# Side-chain swaps in a minibinder against a bacterial integrase domain-containing protein

The target was a bacterial integrase domain-containing protein, possibly a single domain of it. Its binding site was a largely helical surface rich in alanine and leucine, bordered by loops and polar side chains.

Target sequence: AKIEEIAQTDAHVAIQLKLEAAFGLRAKESWRLRPARDLLPSGYLHVQDGTKGGRPRQVLIEFNWQYDLLAEAAELAACTNPERGSLIPATYTQVQWRRRFYTVLEKHAVTKRGDGVTAHGLRHQFLQQMYQRLTGEQAAIKG

Starting minibinder, 83 residues: MLLEYKLEKMEKIADELEAIMRGPATPRTIAEARALRIRLIYLISFLRQYAGEEDRPRVEAAEEVAREIKAWLNREEARRRAQ

The predicted pose of the binder on its target:
Amino acid sequence: AKIEEIAQTDAHVAIQLKLEAAFGLRAKESWRLRPARDLLPSGYLHVQDGTKGGRPRQVLIEFNWQYDLLAEAAELAACTNPERGSLIPATYTQVQWRRRFYTVLEKHAVTKRGDGVTAHGLRHQFLQQMYQRLTGEQAAIKG
Amino acid sequence: MLLEYKLEKMEKIADELEAIMRGPATPRTIAEARALRIRLIYLISFLRQYAGEEDRPRVEAAEEVAREIKAWLNREEARRRAQ
């Protein structure tokens, strides 16, 4: 599937897209999330970095696969940005990461125009489809 | 110095997780275990890269706890679904 192809190009971009789909994060929020810090003992994800207007919010974590994703994200953050623990590799500024992130999306036609839908709309459609597939895969496995 | 601090924090979290596994499984302790597990995974991943050979047994002990708490969480999830 397309997300696996994206992961072969850039593991951070793939995880960030999964986090956007899983928790309704904005792109900047998915880049700046610090999984080890931001998962609260209450069972909520505290979304505070990169938010619109600087307003934090808490997102309920409902499914095991969402926790598995956060664990994967924490491992990656520990490898590439161990001091901060966020999902931007330590060798990138945020400006540089924004360019990299959208370059990868364009390469894999996530944001490529082809039918009059805006780049923003194409990303939303991709994320909605990914969420449905992830939720459906969990339901199929329970059996 | 910073490295020893992270090793001690890792071990403290591992101890907390073992204590949770010995006690009753409630929605509160399950949520606590999930958050602590992710913090433990982060510290283990960091320390695998930076800890010296002399600290490897401490990291390995924490890895065992991370596997045990995952199994415990999976069993508690299965029990909850069976109800």

The binder initially engaged the target through its second helix, with Ile38 and Tyr42 lying against the nonpolar surface. All structures and effects on binding described here were computed by a model and are plausible estimates, not measurements.

## Design 1: alanine 31 to asparagine

Introducing asparagine in place of alanine 31 was predicted to improve binding. On the binder's second helix, Ala31 had only grazed the target loop of Pro41, Ser42 and Gly43. The longer, polar asparagine rested against Ser42 and Gly43 and hydrogen-bonded to the Ser42 backbone, which probably explained the gain. This became the working design.

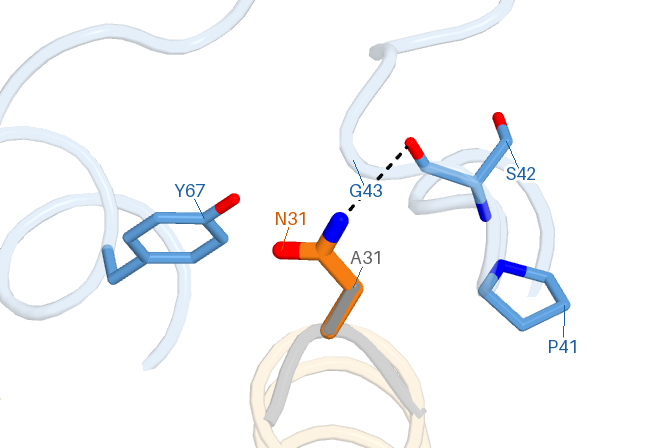
Alanine 31 to asparagine near target Pro41, Ser42, Gly43 and Tyr67, with the old side chain gray, the new one orange and target residues blue. Dashes in these pictures mark polar contacts in a single prediction; the text follows the consensus of the predictions, so the two can differ.

## Design 2: alanine 35 to leucine

The alanine 35 to leucine swap compromised predicted affinity. One turn along the helix, leucine met target Leu39 and Pro41 just as alanine had. Binder Arg37 gained a salt bridge to target Asp68, but binder Asn31 and Arg39 lost close contact with the target. The branched side chain may have shifted the helix without finding new partners itself. Ala35 was retained.

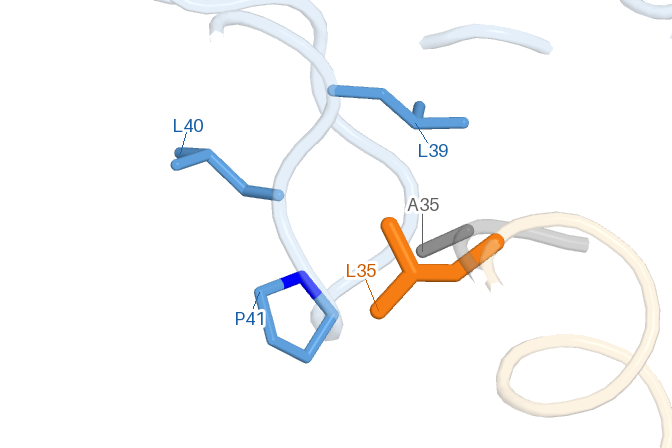
Alanine 35 to leucine beside target Leu39, Leu40 and Pro41.

## Design 3: asparagine 74 to phenylalanine

According to the model, changing asparagine 74 to phenylalanine decreased binding. Asn74, on the binder's third helix, had hydrogen-bonded to target Asn64. The ring, lacking a polar group, found no stable partner, and a salt bridge from binder Lys70 to target Asp68 also disappeared. These polar losses likely accounted for the decline, and Asn74 stayed.

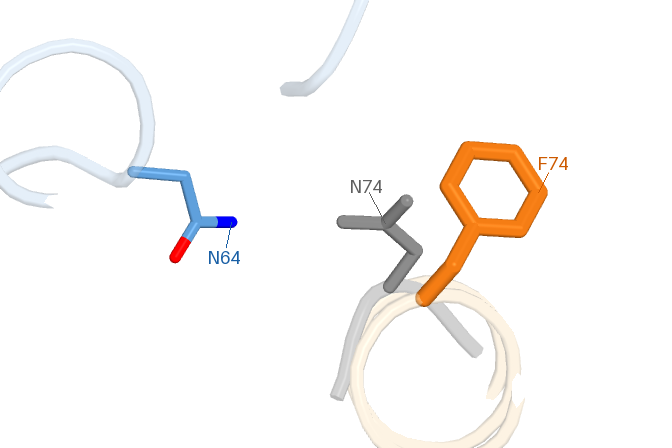
Asparagine 74 to phenylalanine near target Asn64.

## Design 4: arginine 37 to asparagine

Against the working design, the computed outcome for arginine 37 to asparagine was essentially neutral. Arg37, on the second helix, had only brushed target Ala71, whereas asparagine hydrogen-bonded to target Tyr67. Binder Ile38 also gained contact with target Pro35 and Tyr67. Why these additions brought no benefit was unclear, and the swap was not kept.

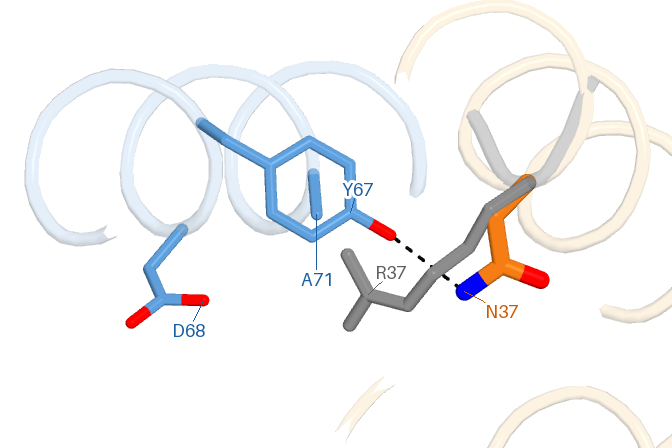
Arginine 37 to asparagine with target Tyr67, Asp68 and Ala71.

## Design 5: glutamate 32 to glutamine

For glutamate 32 to glutamine, predicted affinity was flat. Both side chains sat at the edge of the interface on the second helix, scarcely reaching target Pro41, so the negative charge appeared to matter little. The working design kept Glu32.

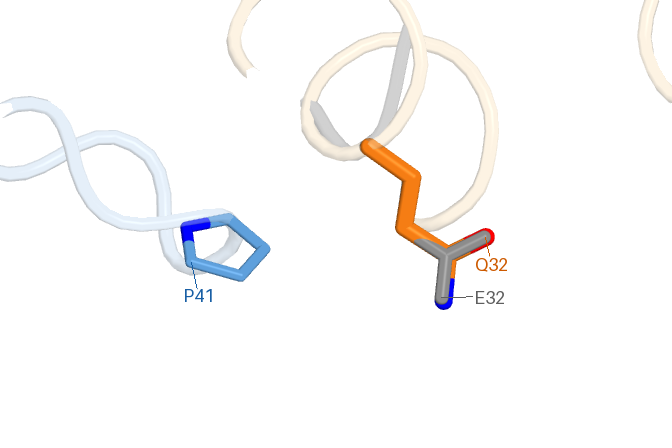
Glutamate 32 to glutamine near target Pro41.

## Design 6: alanine 35 to tryptophan

Were alanine 35 changed to tryptophan, the model suggested, binding would be about the same. Tryptophan kept the contacts with target Leu39 and Pro41, reached Leu40 and hydrogen-bonded to the Leu39 backbone. As with leucine, binder Arg37 gained its salt bridge while Asn31 and Arg39 lost packing. Tryptophan's additional contacts may have offset a cost that leucine could not. Ala35 remained.

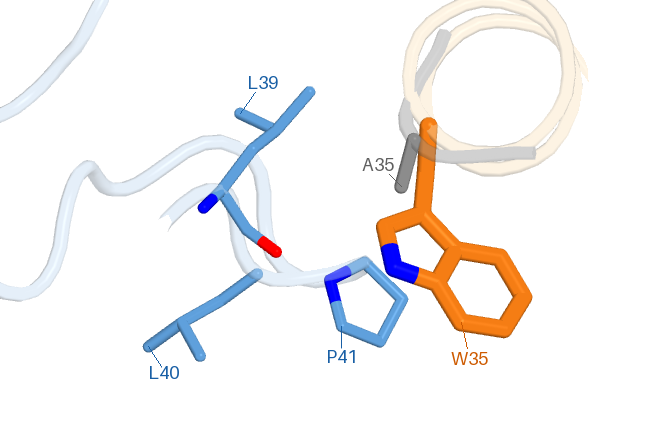
Alanine 35 to tryptophan beside target Leu39, Leu40 and Pro41.

## Design 7: alanine 35 to glycine

Introducing glycine in place of alanine 35 was predicted to weaken binding greatly. Without the methyl group, the position lost target Pro41 and hardly reached Leu39. Binder Asn31 and Arg39 lost packing too, but they had also done so with the tolerated tryptophan. The missing nonpolar contact and glycine's tendency to destabilize helices were therefore likelier reasons for so large a drop. The swap was discarded.

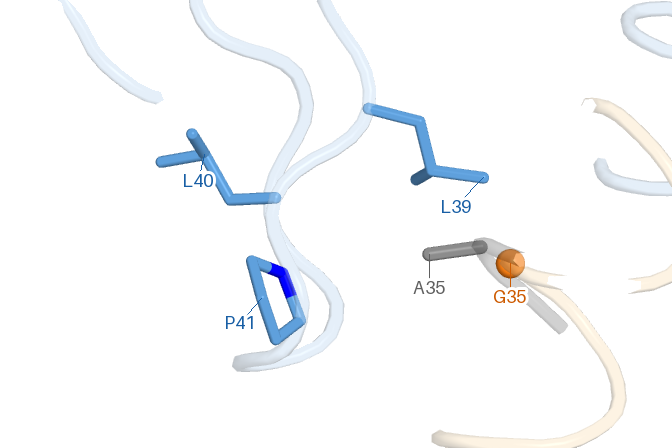
Alanine 35 to glycine beside target Leu39, Leu40 and Pro41.

## Design 8: glutamate 32 to methionine

The glutamate 32 to methionine swap left predicted affinity much as it was. Methionine settled against target Pro41, which glutamate had merely skimmed. A nonpolar contact at this rim apparently added little, and the swap was not carried forward.

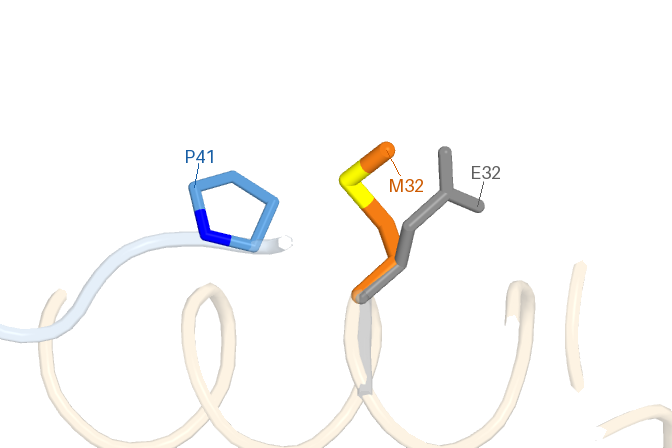
Glutamate 32 to methionine near target Pro41.

## Design 9: tyrosine 42 to phenylalanine

According to the model, changing tyrosine 42 to phenylalanine increased binding. On the second helix, Tyr42 had lain among target Ala36, Ala74, Ala77, Ala78 and Gly85 and hydrogen-bonded to the Pro82 backbone. Phenylalanine kept those neighbors and exchanged the bond for nonpolar contact with Pro82, while binder Ile38 reached target Pro35.

This alanine-lined patch probably suited a plain ring better, since burying a hydroxyl can cost more than its hydrogen bond returns. Phe42 joined Asn31 in the working design.

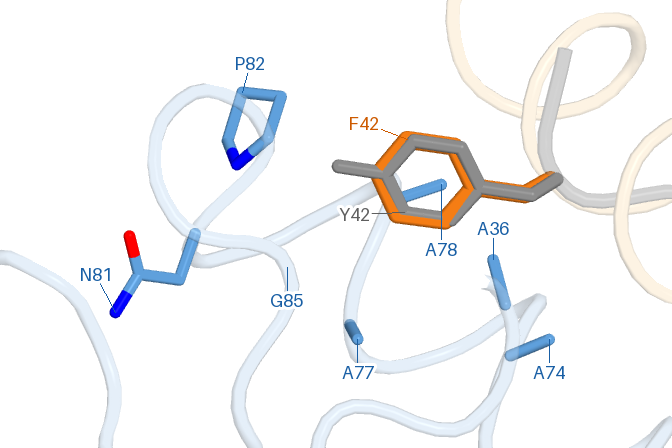
Tyrosine 42 to phenylalanine among target Ala36, Ala74, Ala77, Ala78, Pro82 and Gly85.

## Design 10: isoleucine 38 to phenylalanine

Against the working design, the computed outcome for isoleucine 38 to phenylalanine was a large loss. Ile38 had nestled among target Pro35, Leu39, Leu70 and Ala71, at the center of the interface. With phenylalanine, the model gave no reliable placement, so new contacts could not be assessed. The ring was plausibly too bulky for this space, and Ile38 stayed.

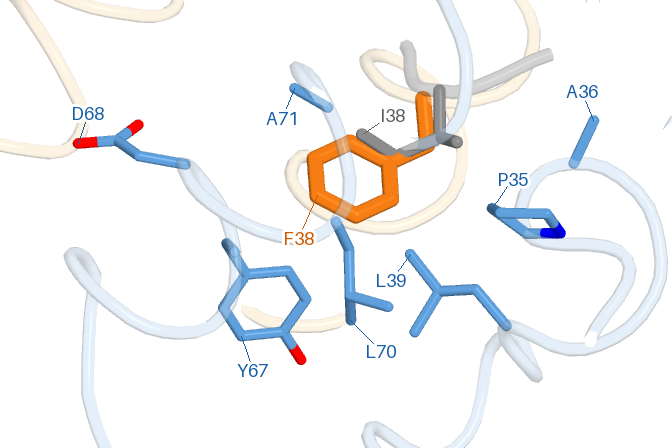
Isoleucine 38 to phenylalanine with target Pro35, Leu39, Tyr67, Leu70 and Ala71.

## Design 11: arginine 28 to glutamate

For arginine 28 to glutamate, predicted affinity held level. Near the start of the second helix, either residue made only glancing contact with target Pro41, presumably leaving it too remote for charge reversal to matter. Arg28 was retained.

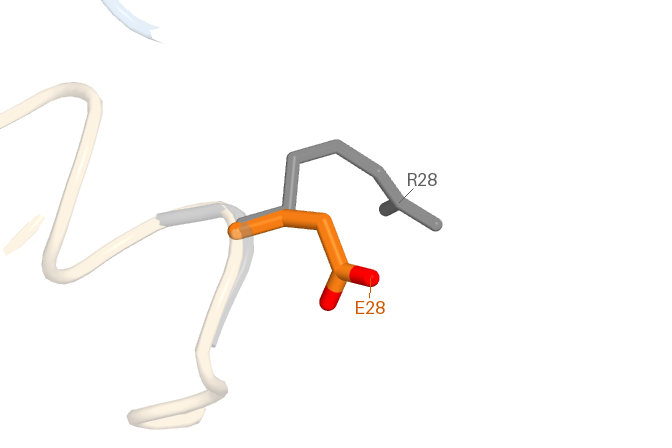
Arginine 28 to glutamate, with no target residue close enough to be drawn.

## Design 12: glutamate 32 to arginine

Were glutamate 32 changed to arginine, binding would be expected to stay about the same. Arginine, like glutamate, only grazed target Pro41, further suggesting that the target was indifferent to charge here. The working design was unchanged.

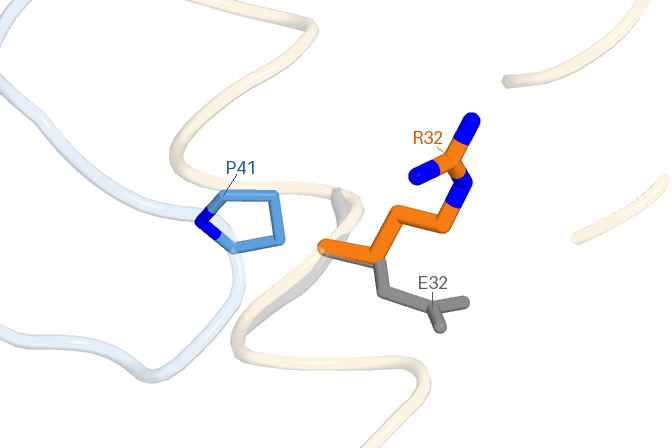
Glutamate 32 to arginine near target Pro41.

## Design 13: arginine 81 to glycine

Introducing glycine in place of arginine 81 was predicted to make little difference to binding. On the third helix, Arg81 had leaned against target Lys142, bringing positive charges together. Glycine made no lasting target contact, so relief from repulsion may have balanced the lost packing. The swap was not adopted.

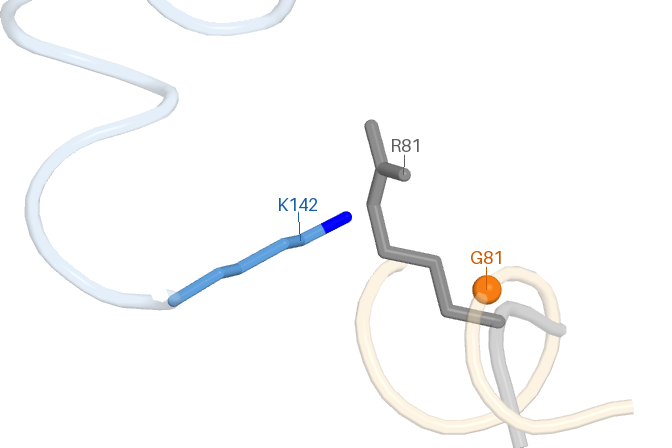
Arginine 81 to glycine near target Lys142.

## Design 14: arginine 34 to isoleucine

The arginine 34 to isoleucine swap severely reduced predicted affinity. From the second helix, Arg34 had hydrogen-bonded to target Asn64 and lain against Tyr67. Isoleucine preserved the Tyr67 contact but could not supply the bond, and binder Ile38 lost touch with target Pro35. The missing polar link was the likely main cause, and the swap was rejected.

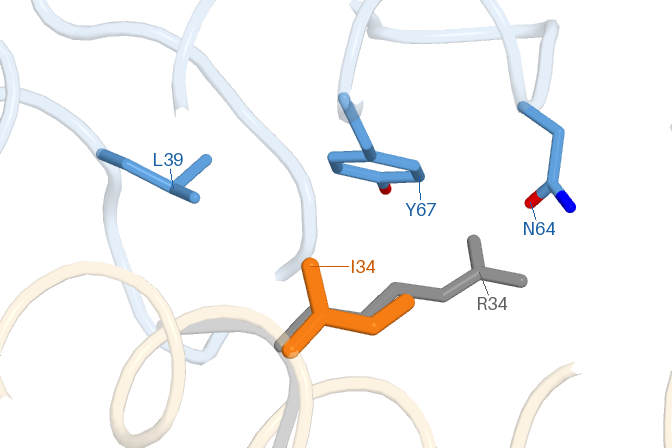
Arginine 34 to isoleucine with target Leu39, Asn64 and Tyr67.

## Design 15: glutamate 32 to aspartate

According to the model, changing glutamate 32 to aspartate decreased binding. Contact with target Pro41 remained marginal, but the neighboring binder Asn31 lost its hydrogen bond to target Ser42 and its fit against Ser42 and Gly43. Aspartate is shorter and less suited to helices than glutamate or the tolerated glutamine, methionine and arginine, so it may have disturbed the local backbone. Glu32 was kept.

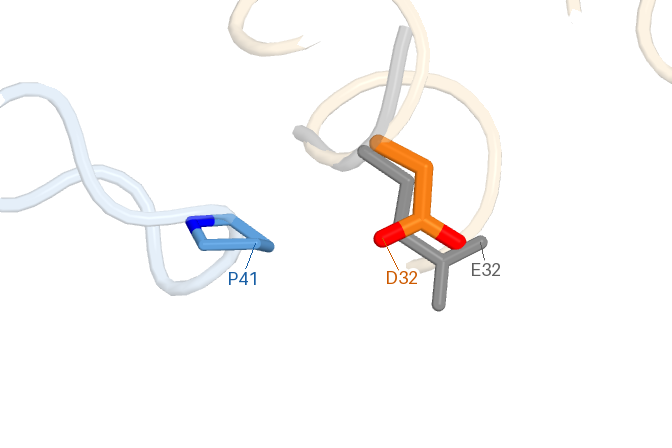
Glutamate 32 to aspartate near target Pro41.

## Design 16: arginine 34 to histidine

Against the working design, the computed outcome for arginine 34 to histidine was a gain. Unlike isoleucine, histidine preserved both the hydrogen bond to target Asn64 and the contact with Tyr67. Elsewhere, binder Arg37 formed a salt bridge with target Asp68, the binder's Leu73 backbone hydrogen-bonded to Asn64, and binder Glu77 bonded to the Asn64 backbone. The compact polar ring may have let both helices settle around this part of the target. His34 was carried forward.

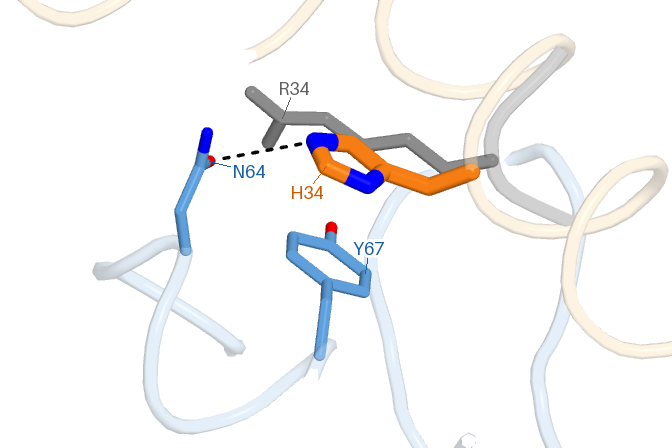
Arginine 34 to histidine with target Asn64 and Tyr67.

## The final design and what the target favored

The best design overall combined alanine 31 to asparagine, tyrosine 42 to phenylalanine and arginine 34 to histidine. It was predicted to bind far better than the starting minibinder, and its interface was modelled with confidence.

Final sequence: MLLEYKLEKMEKIADELEAIMRGPATPRTINEAHALRIRLIFLISFLRQYAGEEDRPRVEAAEEVAREIKAWLNREEARRRAQ

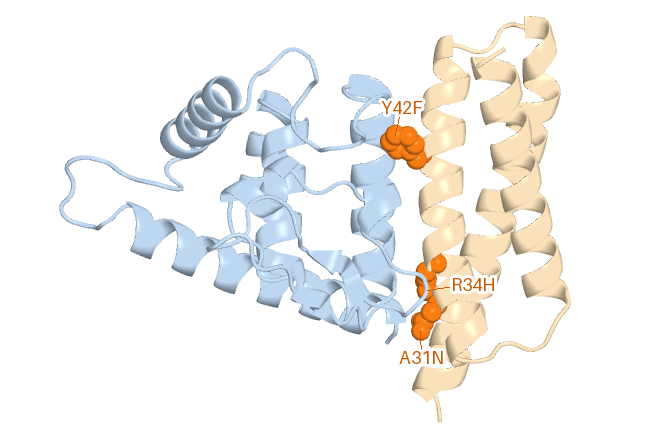
The final complex, with the target pale blue, the binder pale orange and side chains that differ from the start as orange spheres.

The predictions favored a nonpolar center on the binder's second helix: isoleucine at 38 against target Leu39, Leu70 and Ala71, and phenylalanine at 42 on the alanine-rich patch. Alanine sufficed at 35, where tryptophan was tolerated without benefit.

Around that center, they favored side chains able to form hydrogen bonds: asparagine at 31 for the target's Ser42 backbone, and histidine at 34 and asparagine at 74 for target Asn64. Changes of charge at binder positions 28, 32, 37 and 81 mattered little in the designs where they were tested.

The predictions weighed most heavily against glycine at 35, phenylalanine at 38 and isoleucine at 34, and also disfavored leucine at 35, aspartate at 32 and phenylalanine at 74.